# Side-chain swaps in a nanobody against a winged helix-turn-helix protein

The target was a winged helix-turn-helix domain-containing protein from Streptomyces.

Target sequence: MSSYPLVGDGIDPVVLSRTLSLPHPQMRVVAFYLTARKDPEFDYGVVMTGQEIAEAIDMNRTTFSKQLPVLTKAGWLRVAQRHGNVTYYGLGPVAEPERSNVVPLRRTA

Starting nanobody, numbered sequentially along the chain: QLQLVESGGGLVQAGGSMRLSCAASRNIRKSAVGWHRQAPGKQRELVAKILLGSTDYADSVKGRFTISRDNTKNTVYLQMNSLKVEDTAVYYCAALSFTSLALYWGQGTQVTVSS

Co-folded model of the target and the binder:
Amino acid sequence: MSSYPLVGDGIDPVVLSRTLSLPHPQMRVVAFYLTARKDPEFDYGVVMTGQEIAEAIDMNRTTFSKQLPVLTKAGWLRVAQRHGNVTYYGLGPVAEPERSNVVPLRRTA
Amino acid sequence: QLQLVESGGGLVQAGGSMRLSCAASRNIRKSAVGWHRQAPGKQRELVAKILLGSTDYADSVKGRFTISRDNTKNTVYLQMNSLKVEDTAVYYCAALSFTSLALYWGQGTQVTVSS
């Protein structure tokens, strides 16, 4: 088994250190948004439904939806585009250091 | 623990094709799976990734490489066409589990493209 320290179980502080202080549901949501394709036609938002995302990370749909406004207020996500009642989210300034103020991640161990 | 085993690498002439396989020891339907490569003296780079039905590619391989998944076989493929000498590298499969937030890597498979 090869170990590559970019992401994962906390071995690589560079990639996931930004999320280590978050509650587990929020870490999982942010990890998804860090990984998912960003669509330039949607202001680099992730063009997937909330149901698709919740299924991908094995999270209850309602629990998933509750994370979005909290993560947006905290700067991890941002509203990329709205189409009617659908909101597409992208990465916020906390997740993209060169775009704005970087919030230092805390290591719990 | 998830184990990933790459296969399908070898020697191929420029302009040729090759298909890499990444066999997983258990279901990876809800995992993000990527192919990475590392050429000698260079940093490892993401080449292609698949998450559900969404695929994404590095600019250097767009139009030439195709990532796909067969969930019944727990296997992800990288079809590489129109190969160039610059594609020579060790190719690694990686899977990220969003349930456990764990990243798993295979051992790598060498691809050598000769002119």

All structures and outcomes here were computed from models of the binding interface, not measured.

## F98N

The first candidate, F98N in CDR3, was a far poorer predicted binder than the starting design. Phe98 had rested against the target's Ala31, Phe32, Thr35 and Ile57, with its backbone hydrogen-bonded to Arg28. With asparagine, the nanobody could not be placed reliably. A small polar amide probably suited this largely nonpolar patch badly.

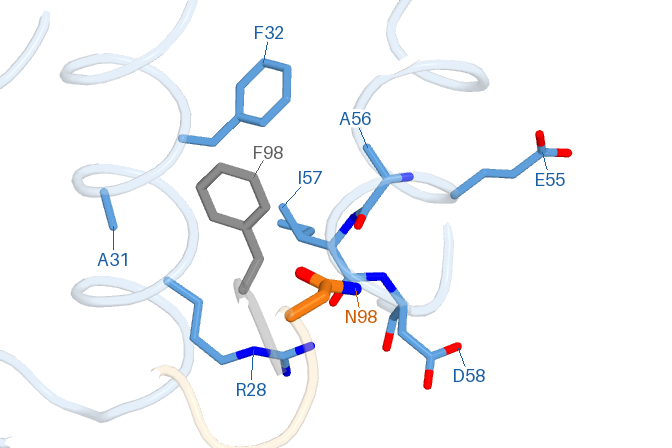
F98N overlaid on the earlier pose, with the old side chain gray, the new one orange and target residues, including Ala31, Phe32 and Ile57, blue. Each close-up shows one of several predicted models, with close polar atoms joined by dashes; some don't hold up in repeat predictions, and the text doesn't count them.

## L96D

L96D, also in CDR3, gave a much poorer predicted binder. Leu96 had only grazed the target's Thr35, yet the candidate had no dependable binding pose. So light a contact hardly explained the loss, though a charge may have been costly to shield from water here.

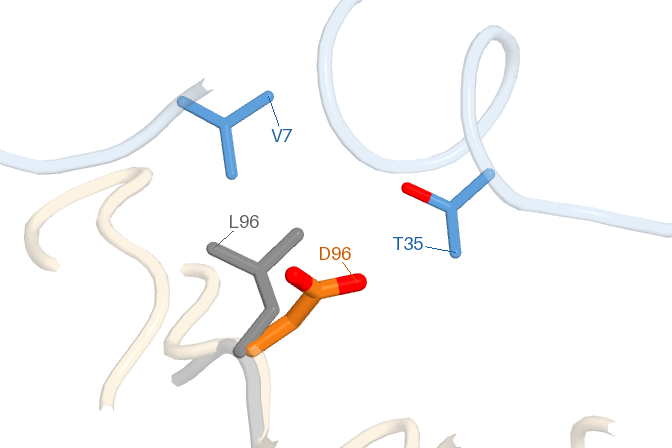
L96D overlaid on the earlier pose, near target Val7 and Thr35.

## F98L

With F98L, predicted binding was about unchanged. Leucine kept the backbone hydrogen bond to the target's Arg28 and the packing against Ala31, Phe32 and Ile57, giving up Thr35 as the pose moved. An aromatic ring was apparently not essential. The starting design remained the running best.

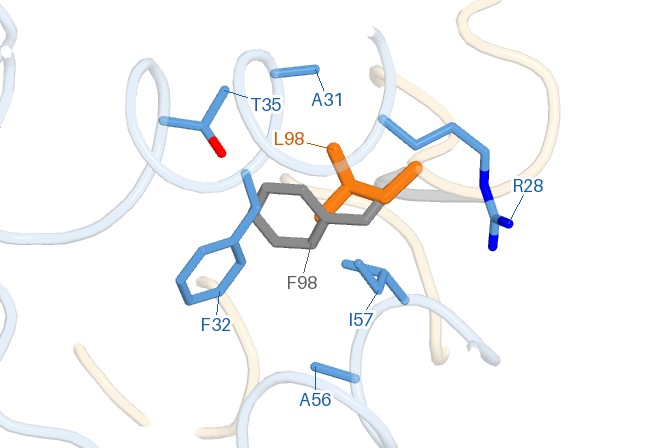
F98L among target Arg28, Ala31, Phe32 and Ile57.

## L101S

The CDR3 swap L101S made a poorer predicted binder. Leu101 had lain against the target's Met27 and Arg28; serine kept Met27 and hydrogen-bonded to Thr19. The nanobody shifted, and its Phe98 lost the backbone bond to target Arg28. The new polar contact seemingly did not repay the lost packing.

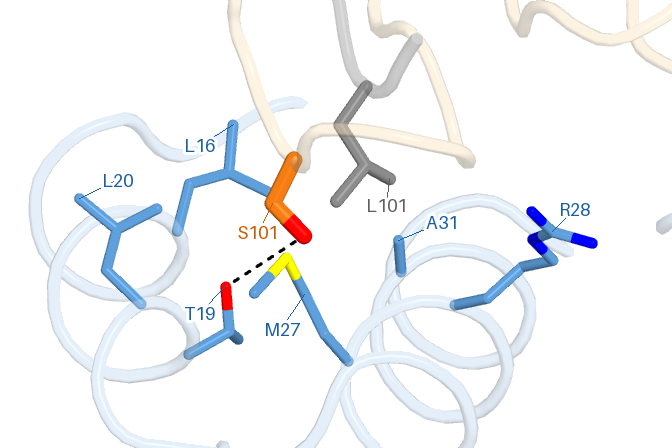
L101S beside target Thr19, Met27 and Arg28.

## A32Y

A32Y, in CDR1, produced a far better predicted binder. Ala32 had scarcely reached the target's Thr35, whereas tyrosine packed against it, plausibly filling unused space. The pose also adjusted, giving the binder's Lys30 a hydrogen bond to the backbone of target Glu55, so part of the gain may have been indirect. This candidate became the running best, and Tyr32 was carried forward.

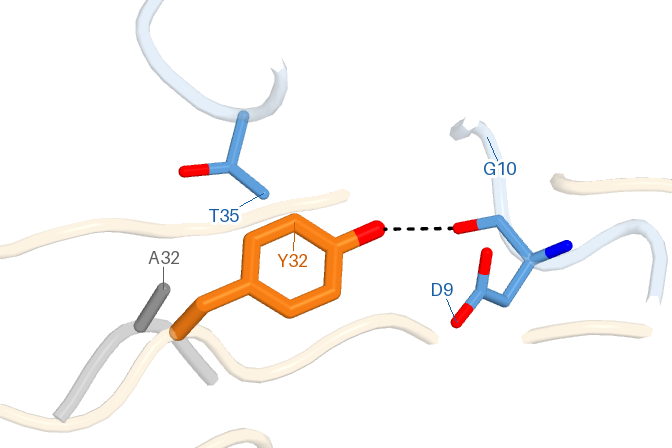
A32Y near target Asp9, Gly10 and Thr35.

## K30Y

The candidate carrying K30Y in CDR1 was a poorer predicted binder than the new running best. Lys30 had formed salt bridges with the target's Glu55 and Asp58. In a shifted pose, tyrosine still hydrogen-bonded to Glu55 and touched Ala56, but a neutral side chain cannot form salt bridges, which likely explained the decline.

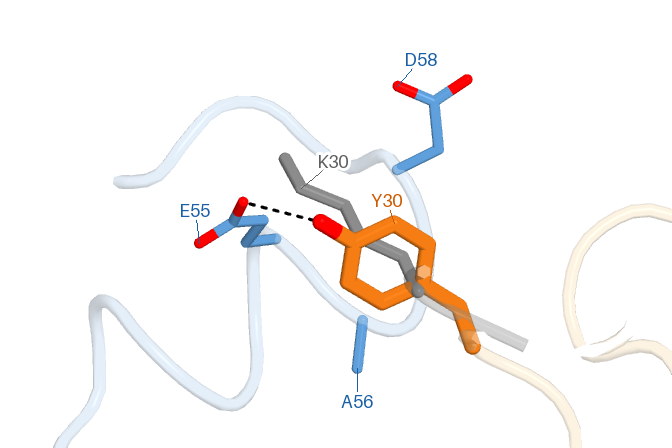
K30Y facing target Glu55, Ala56 and Asp58.

## F98I

F98I yielded a far poorer predicted binder. Where Phe98 had sat against the target's Ala31, Phe32 and Ile57, isoleucine left no trustworthy pose to inspect. Since leucine had been tolerated in the starting design, nonpolar character alone seemed insufficient. Isoleucine branches next to the backbone and may have fitted awkwardly.

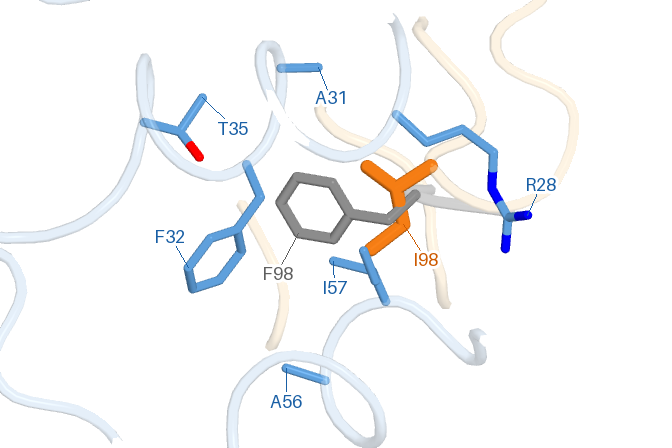
F98I with target Ala31, Phe32, Thr35 and Ile57.

## L101F

Swapping in L101F made the nanobody a much poorer predicted binder. Phenylalanine retained leucine's contact with the target's Met27 but not with Arg28, and the binder's Phe98 lost its backbone bond to that arginine. The rigid ring may have disturbed how CDR3 lay along the target's helix.

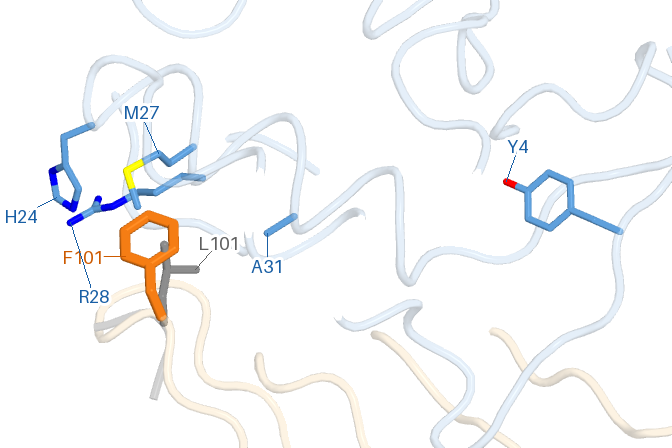
L101F near target His24, Met27 and Arg28.

## Y32H

Y32H was a far poorer predicted binder than the running best. Histidine still packed against the target's Thr35 and even added a hydrogen bond to it. However, the pose moved: binder Lys30 lost its bond to the backbone of target Glu55, and binder Leu51 left target Ala36. Tyrosine's larger ring perhaps supported a better overall fit.

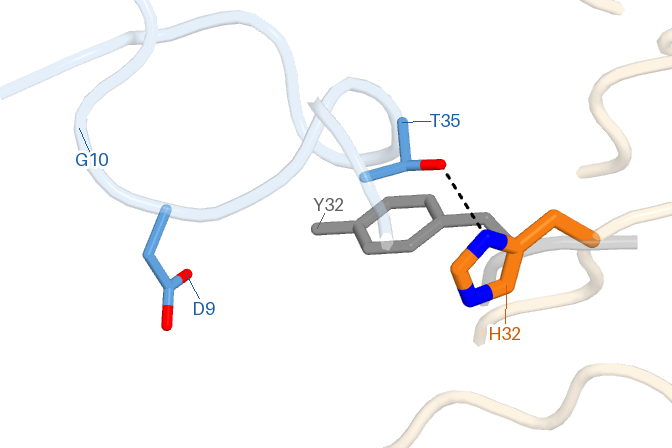
Y32H alongside target Asp9, Gly10 and Thr35.

## F98W

The F98W candidate was a much poorer predicted binder. Tryptophan met the same target residues as phenylalanine, namely Arg28, Ala31, Phe32 and Ile57, so the contacts did not explain the drop. A shift in pose suggested that the double ring might have been too bulky.

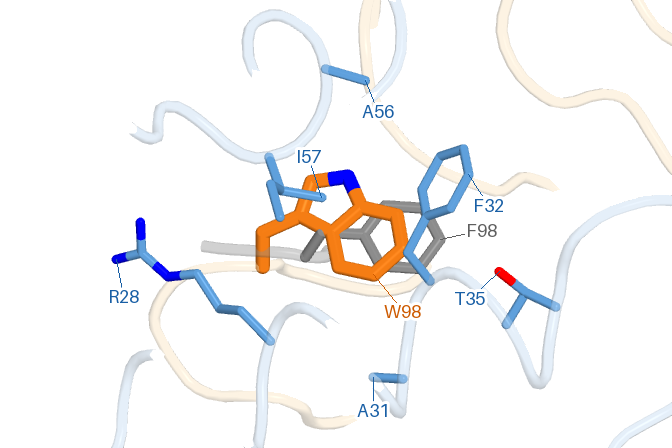
F98W among target Arg28, Ala31, Phe32 and Ile57.

## F98Y

F98Y gave a comparable predicted binder. Tyrosine preserved phenylalanine's contacts and added a hydrogen bond to the target's Thr35. Such a bond may only repay the cost of taking a hydroxyl out of water. The running best kept Phe98.

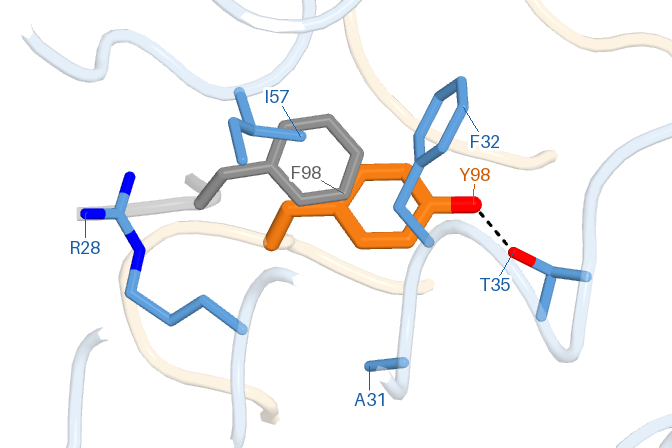
F98Y beside target Phe32, Thr35 and Ile57.

## L101Y

L101Y resulted in a poorer predicted binder. Tyrosine kept leucine's packing with the target's Met27 and Arg28, reached Leu20 and Ala31, and hydrogen-bonded to Thr19. These richer contacts did not account for the result; leucine's size and shape may simply have fitted more comfortably.

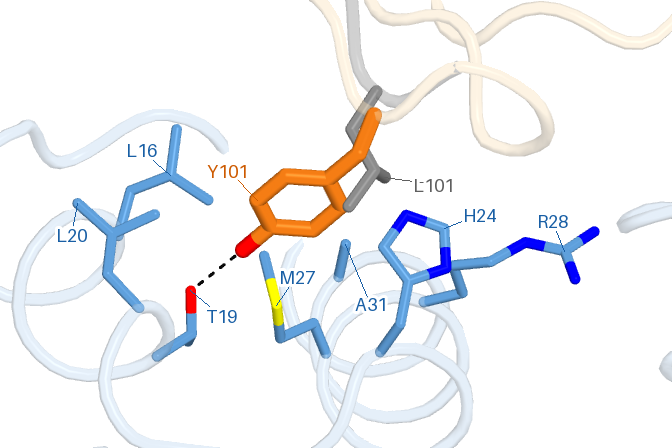
L101Y with target Thr19, Leu20, Met27 and Arg28.

## K30D

With K30D, the nanobody became a far poorer predicted binder. Lys30 had paired with the target's acidic Glu55 and Asp58, and with aspartate no convincing complex emerged. Repulsion was the likely cause, consistent with charge reversal costing more than the neutral tyrosine had.

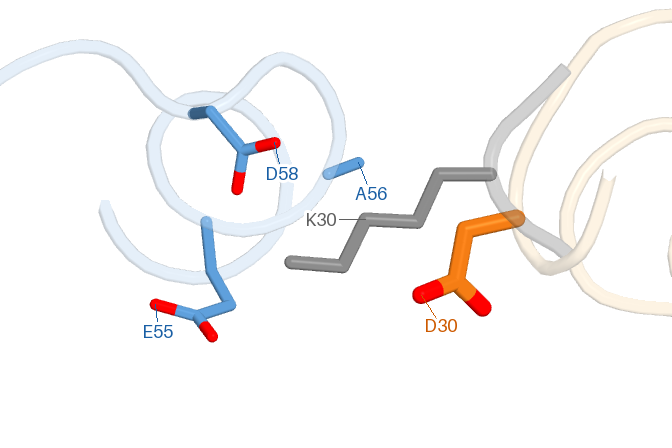
K30D overlaid on the earlier pose, near target Glu55, Ala56 and Asp58.

## S54R

S54R, in CDR2, made a better predicted binder. Ser54 had touched only the target's Arg37. Arginine kept that contact, extended to Met48 and hydrogen-bonded to the backbone of Val47. With no salt bridge formed, the benefit probably came from reach and hydrogen bonding along these target loops. Arg54 joined Tyr32 in the running best.

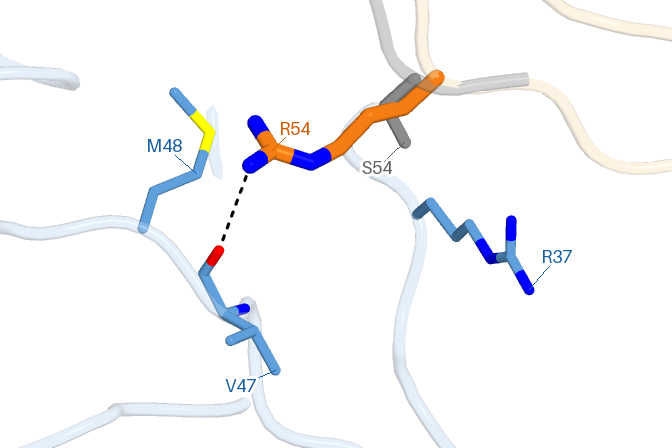
S54R beside target Arg37, Val47 and Met48.

## S100T

The CDR3 swap S100T left predicted binding roughly level with the running best. Ser100 had made no consistent contact, and threonine merely brushed the target's His24, apparently too lightly to matter. The swap was not kept.

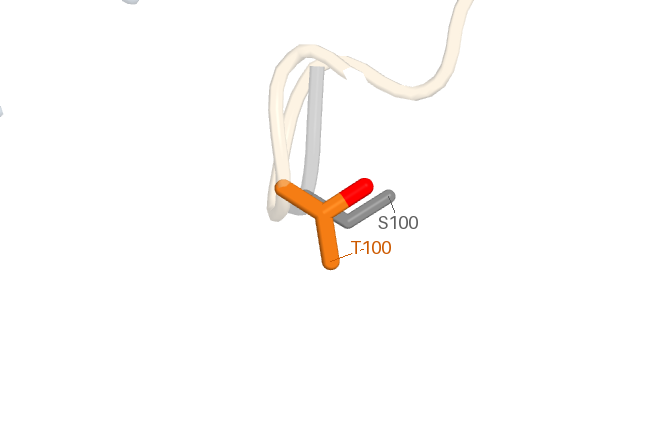
S100T, with no target residue near enough to be drawn.

## L51I

L51I, in CDR2, was a poorer predicted binder. Isoleucine held leucine's contacts with the target's Phe32 and Ala36 and added Thr35. The pose shifted and new salt bridges appeared elsewhere, but binder Lys30 stopped packing against target Ala56, as did binder Arg54 against target Arg37. This mixed exchange offered no clear explanation.

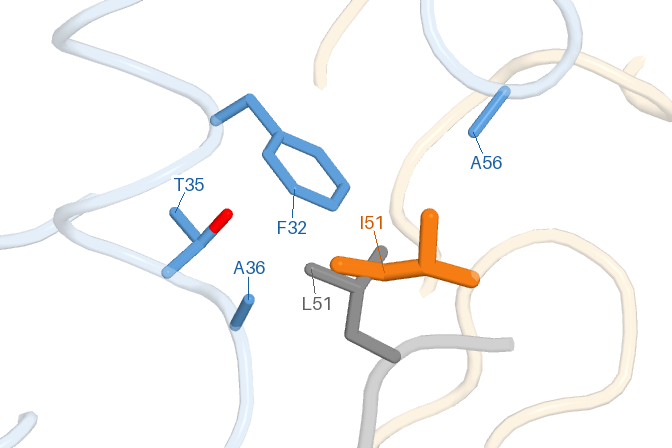
L51I near target Phe32, Thr35 and Ala36.

## L52R

The neighboring swap L52R gave a poorer predicted binder. Leu52 had leaned on the target's Phe32 and Ala56, while arginine kept only Ala56. As the nanobody moved, its Lys30 and Leu51 also lost contacts. A charged side chain was probably ill suited to this nonpolar surface.

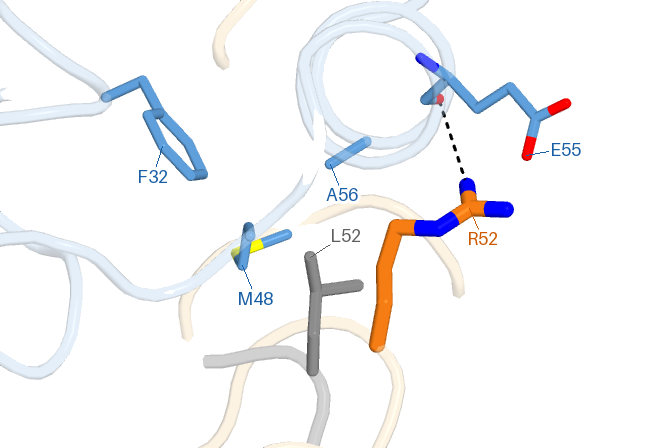
L52R among target Phe32, Met48, Glu55 and Ala56.

## A32Y+S54R

The best design overall carried A32Y+S54R. It was a far better predicted binder than the start, and its interface was modelled with confidence.

Final sequence: QLQLVESGGGLVQAGGSMRLSCAASRNIRKSYVGWHRQAPGKQRELVAKILLGRTDYADSVKGRFTISRDNTKNTVYLQMNSLKVEDTAVYYCAALSFTSLALYWGQGTQVTVSS

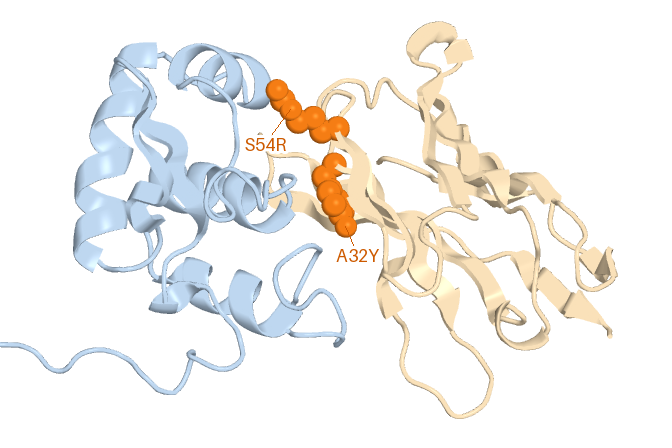
The whole final complex, with the target pale blue, the binder pale orange and the A32Y+S54R side chains as orange spheres.

## What this target wants from a binder

The predictions favored well-fitted nonpolar side chains against the target's helices. Binder position 98, facing target Ala31, Phe32 and Ile57, accepted phenylalanine, tyrosine or, in the starting design, leucine. Leucine was preferred over every alternative tried at binder positions 51, 52, 96 and 101.

Around that core, the models favored a positive Lys30 near the target's Glu55 and Asp58, a large Tyr32 against its Thr35, and a long, hydrogen-bonding Arg54 reaching its Val47 and Met48.

They argued against removing the positive charge at binder position 30, adding charge at 52 or 96, shrinking Tyr32, and placing asparagine, isoleucine or tryptophan at 98. Extra hydrogen bonds alone were an unreliable guide: matching shape and charge appeared to matter more for predicted binding.